Scientist: The target is bacterial acyl carrier protein: MADIETRVKEIIAEQLKVDDVANVTNEASFIDDLGADSLDTVQLIMELESEFDIEIPDEESTKIKTVQDAIDFIKANAK

The starting antibody Fv, numbered sequentially along each chain, is: VH: QVQLQESGPGLVAPSQSLSITCTVSGFPLARRVLNWVRQPPGKGLEWLGMIKLRGDTGYNSALKSRLSISKDNSKSQVFLKMNSLHTDDTARYYCARSGMASFPYWGQGTTLTVSS VL: DIVLTQSPASLSASVGETVTITCRASGNIGSSLAWYQQKQGKSPQLLVYYADNLADGVPSRFSGSGSGTQYSLKINSLQPEDFGSYYCQHSSLYLATFGGGTKLEIK

This is the structural model for those sequences.
Amino acid sequence: MADIETRVKEIIAEQLKVDDVANVTNEASFIDDLGADSLDTVQLIMELESEFDIEIPDEESTKIKTVQDAIDFIKANAK
Amino acid sequence: QVQLQESGPGLVAPSQSLSITCTVSGFPLARRVLNWVRQPPGKGLEWLGMIKLRGDTGYNSALKSRLSISKDNSKSQVFLKMNSLHTDDTARYYCARSGMASFPYWGQGTTLTVSS
Amino acid sequence: DIVLTQSPASLSASVGETVTITCRASGNIGSSLAWYQQKQGKSPQLLVYYADNLADGVPSRFSGSGSGTQYSLKINSLQPEDFGSYYCQHSSLYLATFGGGTKLEIK
């Protein structure tokens, strides 16, 4: 849903301190493009779990590297 | 099984302070957002505030000067403190867990009466 | 701050009728809107999240709709157990707010 995508981008911008949410593009890498370190990505995953009332196994969390990866996982698992 | 249980003093005099505890089970408190909501007798729901995973808080702007939310993750407890009570603060106080831009889990609530 | 205006404030209907409750937001809330049912003496129960998704265990006679600033909850074929109060709710990352409520009474 488009609303899930918007909500995911708001969370990413908040957690990674991205000034303009328009810079949180679907293709952006958390580490390479948005300035995250390893701790930032762990904390981001926890915030997404909380927001969407899901659990993201450690095995799956290592696969979530871009904004699109997060959107795809949440759309597949929040329903 | 997610469970939330509120406990508080029941009766408090005006001008005093309220302290209510929400005890949670079935999930680690460090991983979820908890909210406080109240409902005066015969009236609607009023959101009071939230506490996020790492302790950041948000408050109802009309009540912010009188509210404080804190938690102890190791005890699975969230605390609501409200200062300078009025009789209008008489209500049922609930804690609720956020998820999906909503509150899917609620406690039973605890009644506070503010009376001389 | 977002303000939710819920209407009507009260509503009487017969079993089998279809009713609609509306919720208007003071600004665009991006479908971040939930609906709750509260029976007297009980905690609120989530019915709908993200404007149109039914929560687990909610009968299919309930449906949510809307976008932007205008949202509705519809109850088809009203049943005796559906009377009570209904609330809409919006939440952001740090704030939440409820509508004023609608009391649904069965004739």
């Amino acid at each position: 849903m488009a609303d899930i995508e918007t909500r995911v981008k708001e969370i990413i911008a908040e957690q990674l301190k991205v000034d303009d949410v328009a810079n949180v593009t679907n293709e952006a890498s958390f580490i390479d493009d948005l300035g995250a370190d390893s701790l930032d990505t762990v904390q981001l995953i926890m915030e997404l779990e909380s927001e969407f009332d899901i659990e993201i196994p450690d095995e799956e969390s290592t696969k979530i590297k871009t904004v699109q990866d997060a959107i795809d996982f949440i759309k597949a698992n929040a329903k | 099984q997610v469970q939330l249980q509120e406990s508080g003093p029941g009766l408090v005099a005006p001008s005093q302070s309220l302290s209510i505890t929400c005890t949670v089970s079935g999930f680690p408190l460090a991983r979820r957002v908890l909210n406080w909501v109240r409902q005066p007798p015969g009236k609607g729901l009023e959101w009071l505030g939230m506490i996020k995973l790492r302790g950041d808080t948000g408050y109802n702007s009309a009540l912010k000067s009188r509210l404080s939310i804190s938690k102890d993750n190791s005890k699975s407890q969230v605390f609501l403190k409200m200062n300078s009570l009025h009789t209008d603060d008489t209500a049922r106080y609930y804690c609720a867990r956020s998820g999906m831009a909503s509150f899917p889990y609620w406690g039973q609530g605890t009644t506070l009466t503010v009376s001389s | 701050d977002i303000v939710l205006t819920q209407s009507p404030a009260s509503l009487s209907a017969s079993v089998g009728e279809t009713v609609t409750i509306t919720c208007r937001a003071s600004g665009n809330i991006g479908s971040s809107l939930a609906w709750y049912q509260q029976k007297q003496g009980k905690s609120p129960q989530l019915l709908v999240y993200y404007a149109d998704n039914l929560a687990d265990g909610v009968p299919s006679r309930f449906s949510g709709s809307g976008s932007g600033t205008q949202y509705s909850l519809k109850i088809n074929s009203l049943q005796p157990e559906d009377f009570g109060s209904y609330y809409c709710q919006h939440s952001s990352l740090y704030l939440a707010t409820f509508g004023g409520g609608t009391k649904l009474e069965i004739k």

Colleague: The structures are computed rather than measured, so every effect on binding is a prediction.

Scientist: Is predicted binding worse or better with light-chain p.Leu93Tyr?

Colleague: Worse. In CDR-L3, leucine rests against the target's Glu10, Ile11 and Glu14. Tyrosine gains a hydrogen bond to target Gln15 but gives up Glu10, apparently a poor exchange. The starting design remains the baseline.

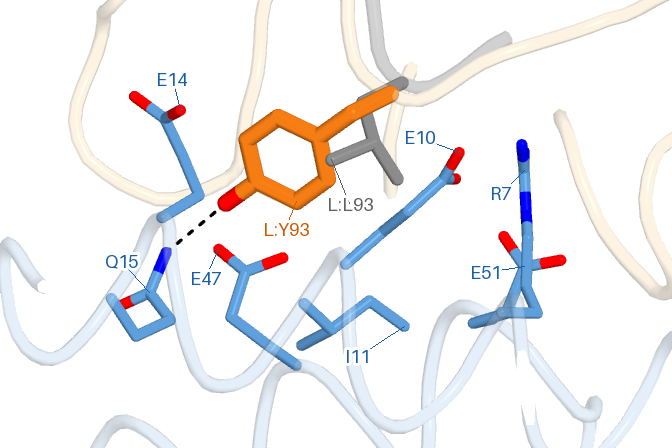
Light-chain p.Leu93Tyr, with the old side chain gray, the new one orange, and target residues including Glu10, Ile11, Glu14 and Gln15 blue. These views use one predicted model apiece and draw its polar contacts as dashes; the text follows the consensus of the predictions, so the two can differ.

Scientist: Does light-chain p.Ser31Val favour or disfavour modelled binding?

Colleague: It favours it and becomes the baseline. This CDR-L1 residue trades a hydrogen bond with target Asp3 for packing against Thr6 and Arg7 and a backbone hydrogen bond to Glu10. Valine may suit the nonpolar portions of those target side chains, though heavy-chain contacts also rearrange.

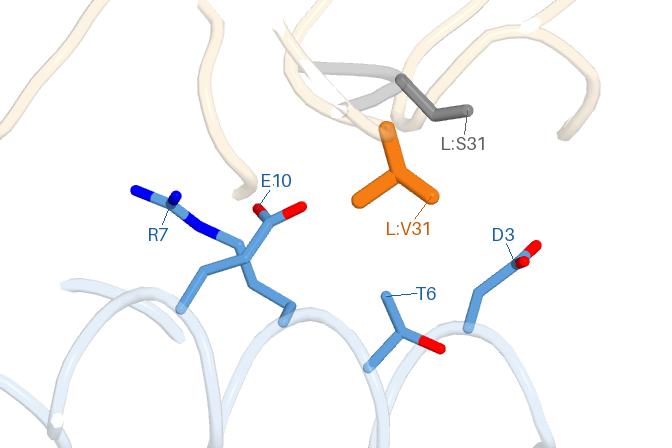
Light-chain p.Ser31Val by target Asp3, Thr6, Arg7 and Glu10, with the old binder overlaid on the new pose.

Scientist: Is the light-chain p.Ile29Phe variant predicted to bind worse than the baseline?

Colleague: No, they're comparable. Either CDR-L1 side chain only grazes target Glu10, so the ring seems to add nothing. Isoleucine stays.

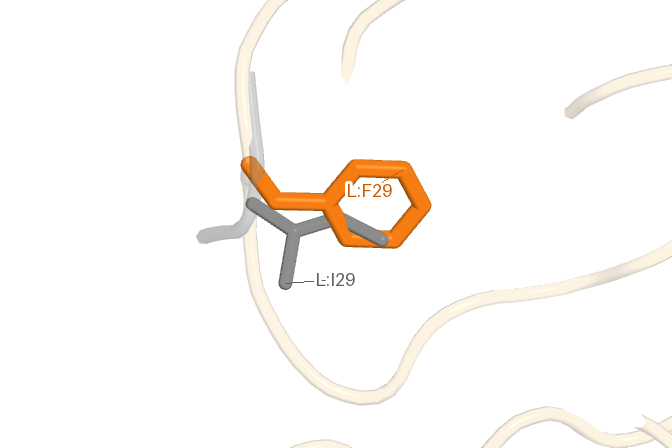
Light-chain p.Ile29Phe, with no target residue close enough to draw.

Scientist: Evaluate light-chain p.Tyr94Asp: better predicted binder, worse, or equivalent?

Colleague: Worse. The CDR-L3 tyrosine skims target Glu14, and aspartate puts a negative charge beside that acid, probably repelling it. Other binder contacts with target Arg7 and Glu10 disappear too.

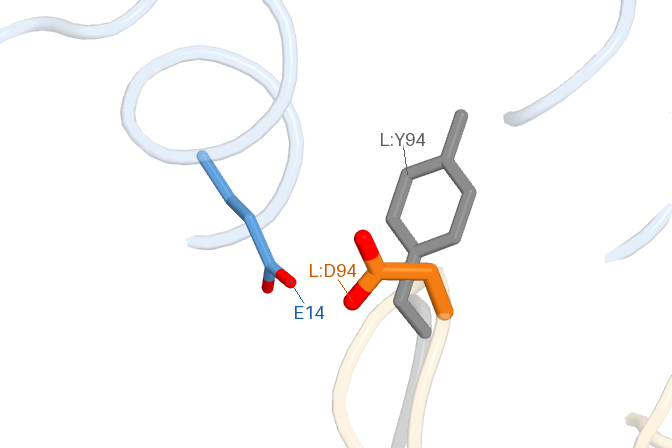
Light-chain p.Tyr94Asp beside target Glu14.

Scientist: Does heavy-chain p.Tyr105Phe sacrifice predicted binding strength?

Colleague: No, strength is preserved. Removing this CDR-H3 hydroxyl ends a marginal contact with target Asp53 that seems to matter little here. The baseline keeps tyrosine.

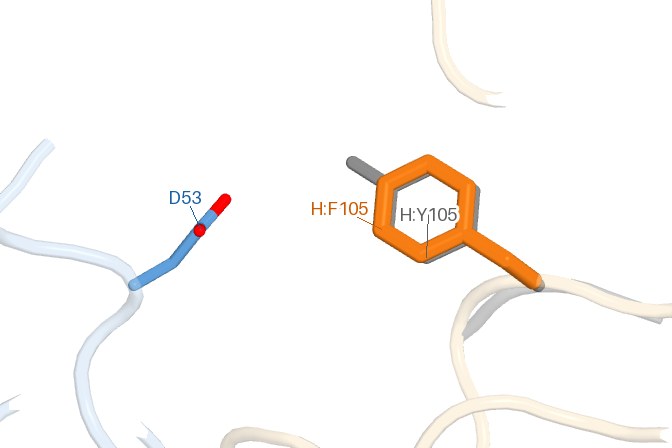
Heavy-chain p.Tyr105Phe near target Asp53.

Scientist: Is computed binding worse or better with heavy-chain p.Met100Arg?

Colleague: Worse. Both CDR-H3 residues make the same backbone hydrogen bond with target Glu51, so the local contact doesn't explain it. Losses elsewhere may contribute, including light-chain Val31's bond to target Glu10 and heavy-chain packing against target Met46 and Asp53.

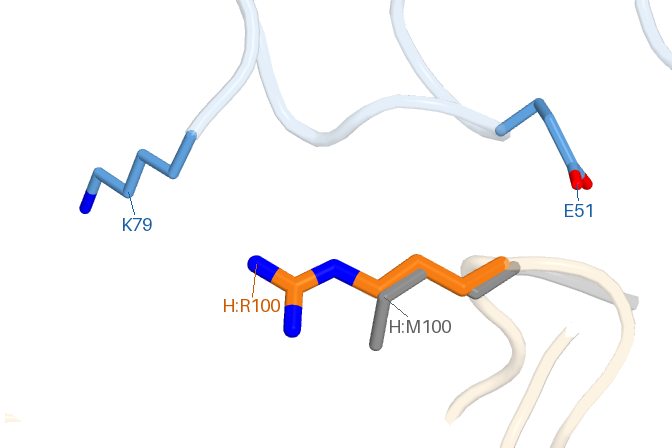
Heavy-chain p.Met100Arg with target Glu51 and Lys79.

Scientist: Does light-chain p.Leu93Phe favour or disfavour predicted binding?

Colleague: It favours it and is carried forward. In the baseline, leucine contacts target Glu14 and Gln15. Phenylalanine instead lies across the target's helical Arg7, Glu10, Ile11 and Glu14. Its ring plausibly covers the isoleucine and the carbon stems of the charged residues, without tyrosine's hydroxyl to accommodate.

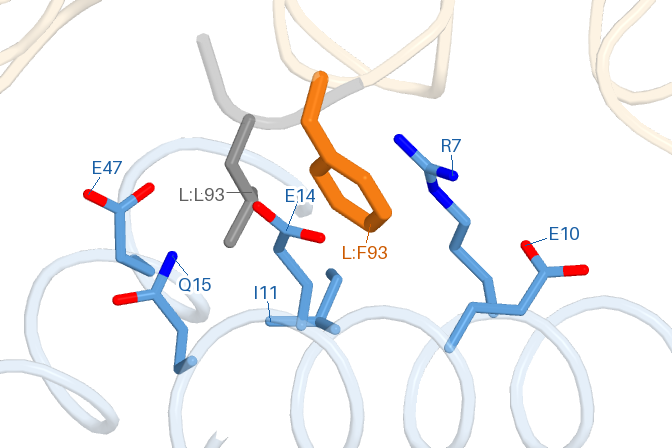
Light-chain p.Leu93Phe among target Arg7, Glu10, Ile11 and Glu14.

Scientist: Is the light-chain p.Tyr50Phe variant expected to bind worse than the baseline?

Colleague: Yes, far worse. Either CDR-L2 ring nestles against target Asp3, Arg7 and Phe52, but only tyrosine hydrogen-bonds to target Glu51. Since the packing survives, the missing hydroxyl is the likely cause.

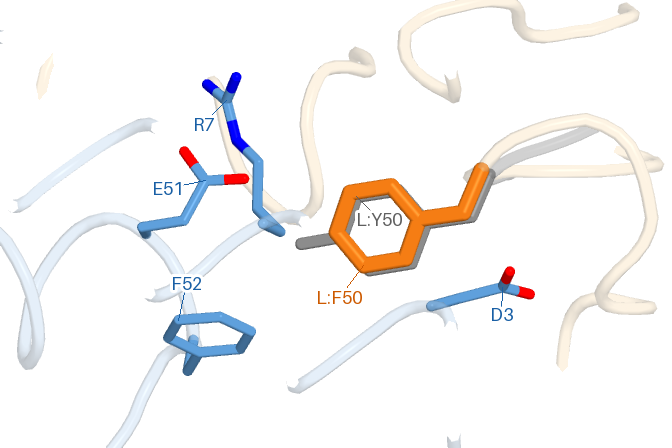
Light-chain p.Tyr50Phe with target Asp3, Arg7, Glu51 and Phe52.

Scientist: Evaluate heavy-chain p.Arg31Lys and p.Arg54Phe with light-chain p.Ser32Asn: better predicted binder, worse, or equivalent?

Colleague: Better, and all three join the baseline. In CDR-H1, lysine gives up arginine's salt bridge to target Glu49 and most contact with Met46. In CDR-H2, phenylalanine settles against target Gln43 and hydrophobic Met46, where arginine only brushes Gln43. In CDR-L1, asparagine turns serine's faint contact with target Glu10 into a hydrogen bond. The gains presumably outweigh the losses, but this trial isolates no single substitution.

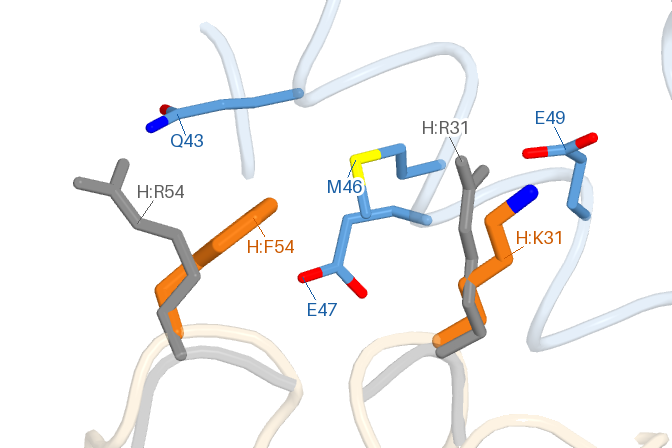
Heavy-chain p.Arg54Phe and p.Arg31Lys with target Gln43, Met46, Glu47 and Glu49.

Scientist: Does light-chain p.Phe93Ile sacrifice modelled binding strength?

Colleague: Yes, a great deal. Isoleucine keeps contact with target Ile11 and Glu14 but loses Arg7 and Glu10. Hydrophobicity alone seems insufficient without the ring's breadth.

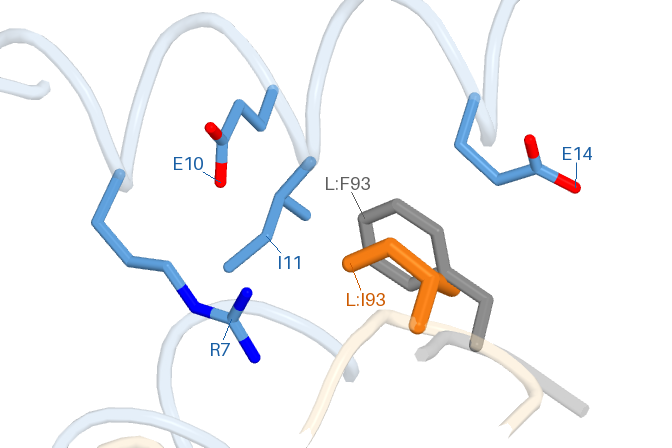
Light-chain p.Phe93Ile with target Arg7, Glu10, Ile11 and Glu14.

Scientist: Is predicted binding worse or better with heavy-chain p.Lys52His?

Colleague: Worse. This CDR-H2 histidine hydrogen-bonds to target Glu47, which lysine scarcely reaches. However, light-chain Phe93 now meets target Glu47 and leaves Arg7 and Glu10, which may cost more than the new bond earns.

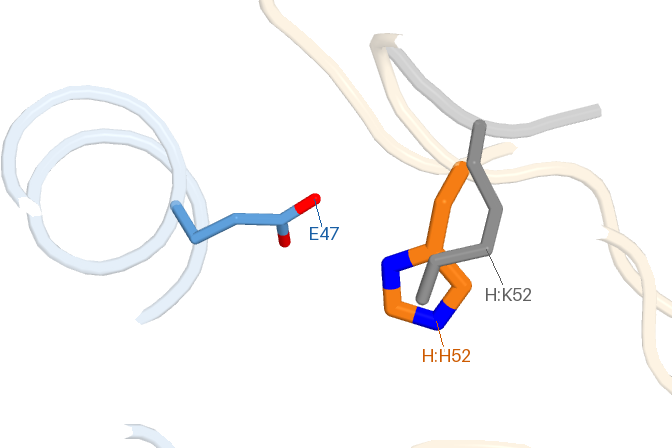
Heavy-chain p.Lys52His beside target Glu47.

Scientist: Do heavy-chain p.Lys31Arg and p.Val33Arg with light-chain p.Phe93Tyr favour or disfavour computed binding?

Colleague: They strongly disfavour it. Heavy-chain Arg31 regains its salt bridge to target Glu49. Heavy-chain Arg33, replacing a valine that grazes target Ser50, pairs with target Glu51 but approaches the target's positive Arg7. Light-chain Tyr93 abandons target Arg7, Glu10 and Glu14 and hydrogen-bonds to Glu47. Heavy-chain Arg97 also loses its salt bridge to target Asp53. Repulsion and displaced packing are both plausible, but the substitutions can't be separated.

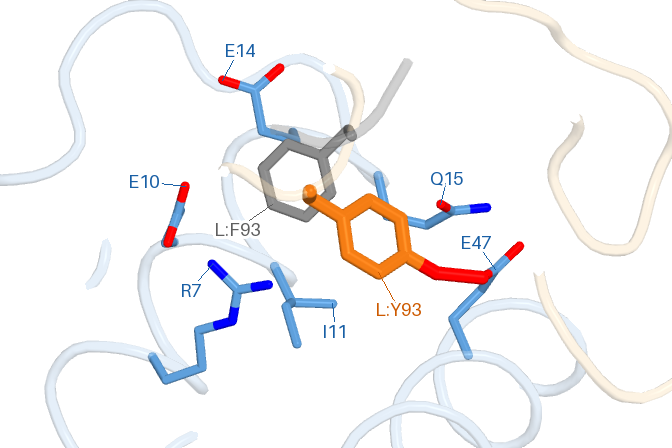
Light-chain p.Phe93Tyr with target Arg7, Glu10, Ile11, Glu14 and Glu47.

Scientist: Is the variant with light-chain p.Asn32Asp, p.Tyr50Ser and p.Asp56Val predicted to bind worse than the baseline?

Colleague: Yes, far worse. The substitutions remove, respectively, the hydrogen bond to target Glu10, all of tyrosine's packing and its bond to target Glu51, and a CDR-L2 salt bridge to target Lys79. Any of these losses could contribute.

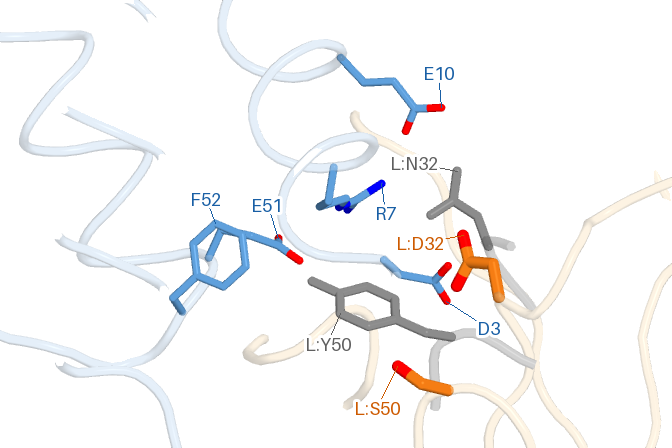
Light-chain p.Tyr50Ser and p.Asn32Asp with target Asp3, Arg7, Glu10, Glu51 and Phe52.

Scientist: Evaluate light-chain p.Phe93Leu: better modelled binder, worse, or equivalent?

Colleague: Much worse. Like isoleucine, leucine covers target Ile11 and Glu14 but misses Arg7 and Glu10. This reversal supports the idea that phenylalanine's wider coverage matters.

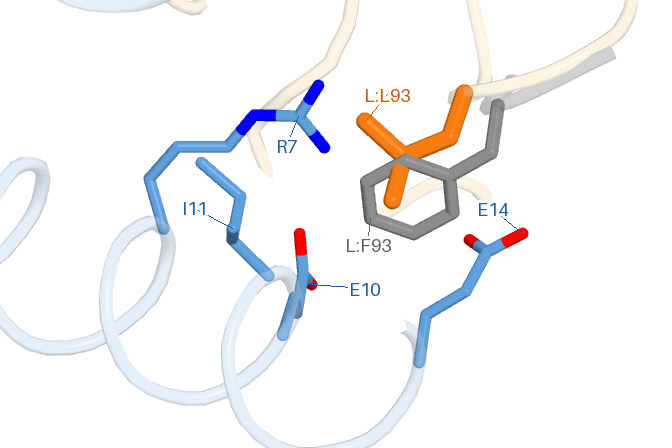
Light-chain p.Phe93Leu with target Arg7, Glu10, Ile11 and Glu14.

Scientist: Does light-chain p.Asp52Val sacrifice predicted binding strength?

Colleague: No, it's about the same. This CDR-L2 aspartate sits near the target's similarly charged Asp3, which valine merely brushes. Removing the apparent repulsion brings no clear benefit, so aspartate stays.

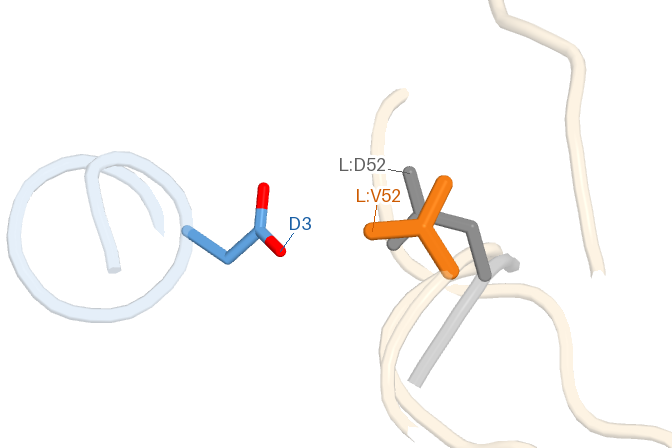
Light-chain p.Asp52Val beside target Asp3.

Scientist: Is expected binding worse or better with light-chain p.Tyr50Pro?

Colleague: Far worse. Proline only skims target Ala2, losing tyrosine's packing and its bond to target Glu51. Light-chain Asn32 and Asn53 also lose their hydrogen bonds to target Glu10 and Asp3, perhaps because proline's constrained backbone disturbs the surrounding fit.

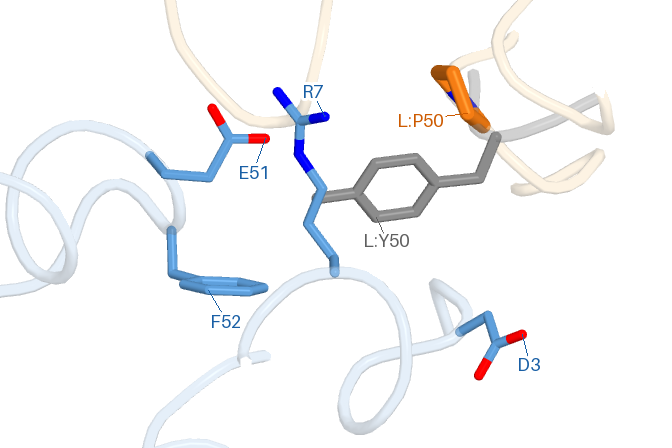
Light-chain p.Tyr50Pro with target Asp3, Arg7, Glu51 and Phe52.

Scientist: Does light-chain p.Tyr94His favour or disfavour predicted binding?

Colleague: Neither, it seems. Histidine turns a glancing contact with target Glu14 into a hydrogen bond, but competition from water may offset its value. Tyrosine stays.

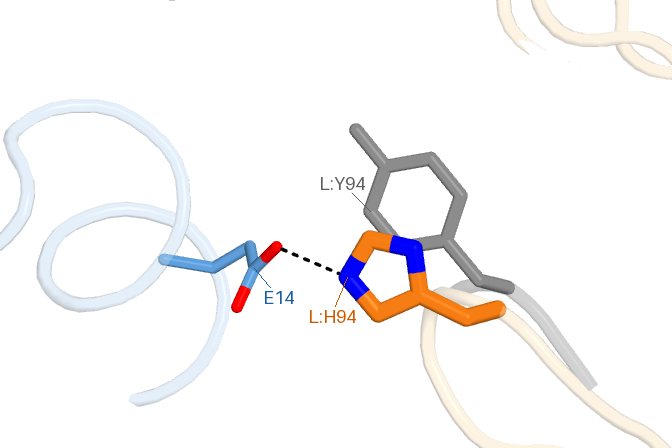
Light-chain p.Tyr94His beside target Glu14.

Scientist: Is the variant with heavy-chain p.Arg32Tyr and p.Val33Thr plus light-chain p.Asn32Arg predicted to bind worse than the baseline?

Colleague: Yes, far worse. In CDR-H1, tyrosine replaces arginine's salt bridge to target Asp53 with a hydrogen bond, while threonine, like valine, hardly meets target Ser50. Light-chain Arg32 forms a salt bridge to target Glu10 in place of a hydrogen bond, yet light-chain Tyr50 loses its packing against target Asp3 and Phe52. The fit may be disrupted, though no one substitution can be blamed.

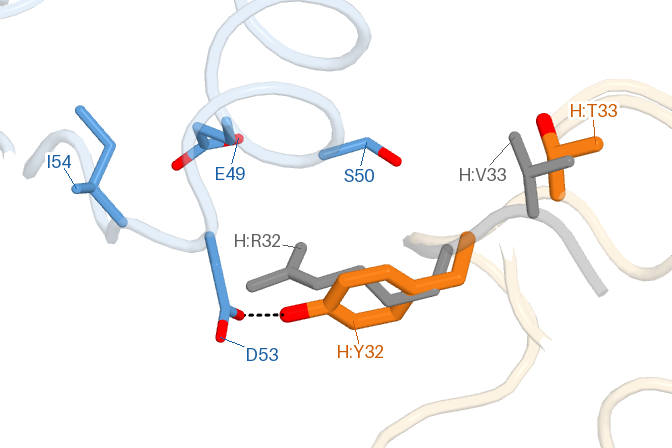
Heavy-chain p.Arg32Tyr and p.Val33Thr with target Glu49, Ser50, Asp53 and Ile54.

Scientist: Which design is best overall?

Colleague: The one carrying heavy-chain p.Arg31Lys and p.Arg54Phe with light-chain p.Ser31Val, p.Ser32Asn and p.Leu93Phe. It is predicted to bind far better than the start, with a confidently modelled interface: VH: QVQLQESGPGLVAPSQSLSITCTVSGFPLAKRVLNWVRQPPGKGLEWLGMIKLFGDTGYNSALKSRLSISKDNSKSQVFLKMNSLHTDDTARYYCARSGMASFPYWGQGTTLTVSS VL: DIVLTQSPASLSASVGETVTITCRASGNIGVNLAWYQQKQGKSPQLLVYYADNLADGVPSRFSGSGSGTQYSLKINSLQPEDFGSYYCQHSSFYLATFGGGTKLEIK

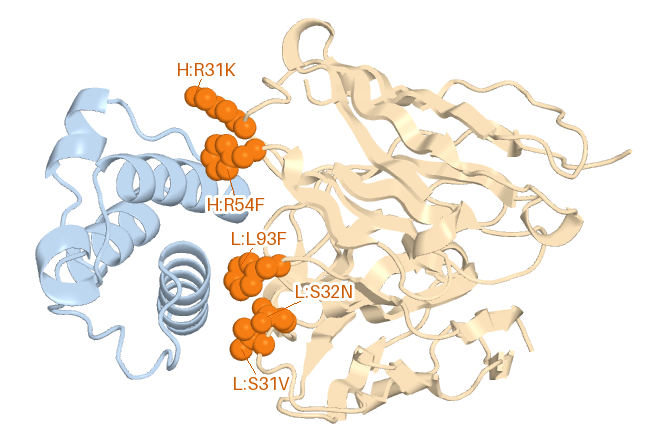
The final complex, with the target pale blue, the binder pale orange and side chains differing from the start as orange spheres.

Scientist: What does this target want from a binder?

Colleague: The predictions most clearly favour two light-chain rings: phenylalanine at 93, spanning target Arg7, Glu10, Ile11 and Glu14, and tyrosine at 50, lying against target Phe52 while bonding to Glu51. They also prefer valine to serine at light-chain 31. Aromatic heavy-chain Phe54 and hydrogen-bonding light-chain Asn32 are supported only as part of a group.

The modelled interface also draws on heavy-chain Arg32 and Arg97 pairing with target Asp53, light-chain Asp56 pairing with target Lys79, and nonpolar packing from heavy-chain Leu53 and Met100.

The predictions disfavour leucine, isoleucine or tyrosine at light-chain 93, losing the tyrosine at light-chain 50, aspartate at light-chain 94, arginine at heavy-chain 100 and histidine at heavy-chain 52. Although the target is acidic, they favour preserving the two rings' contacts over adding positive charges or hydrogen bonds at their expense.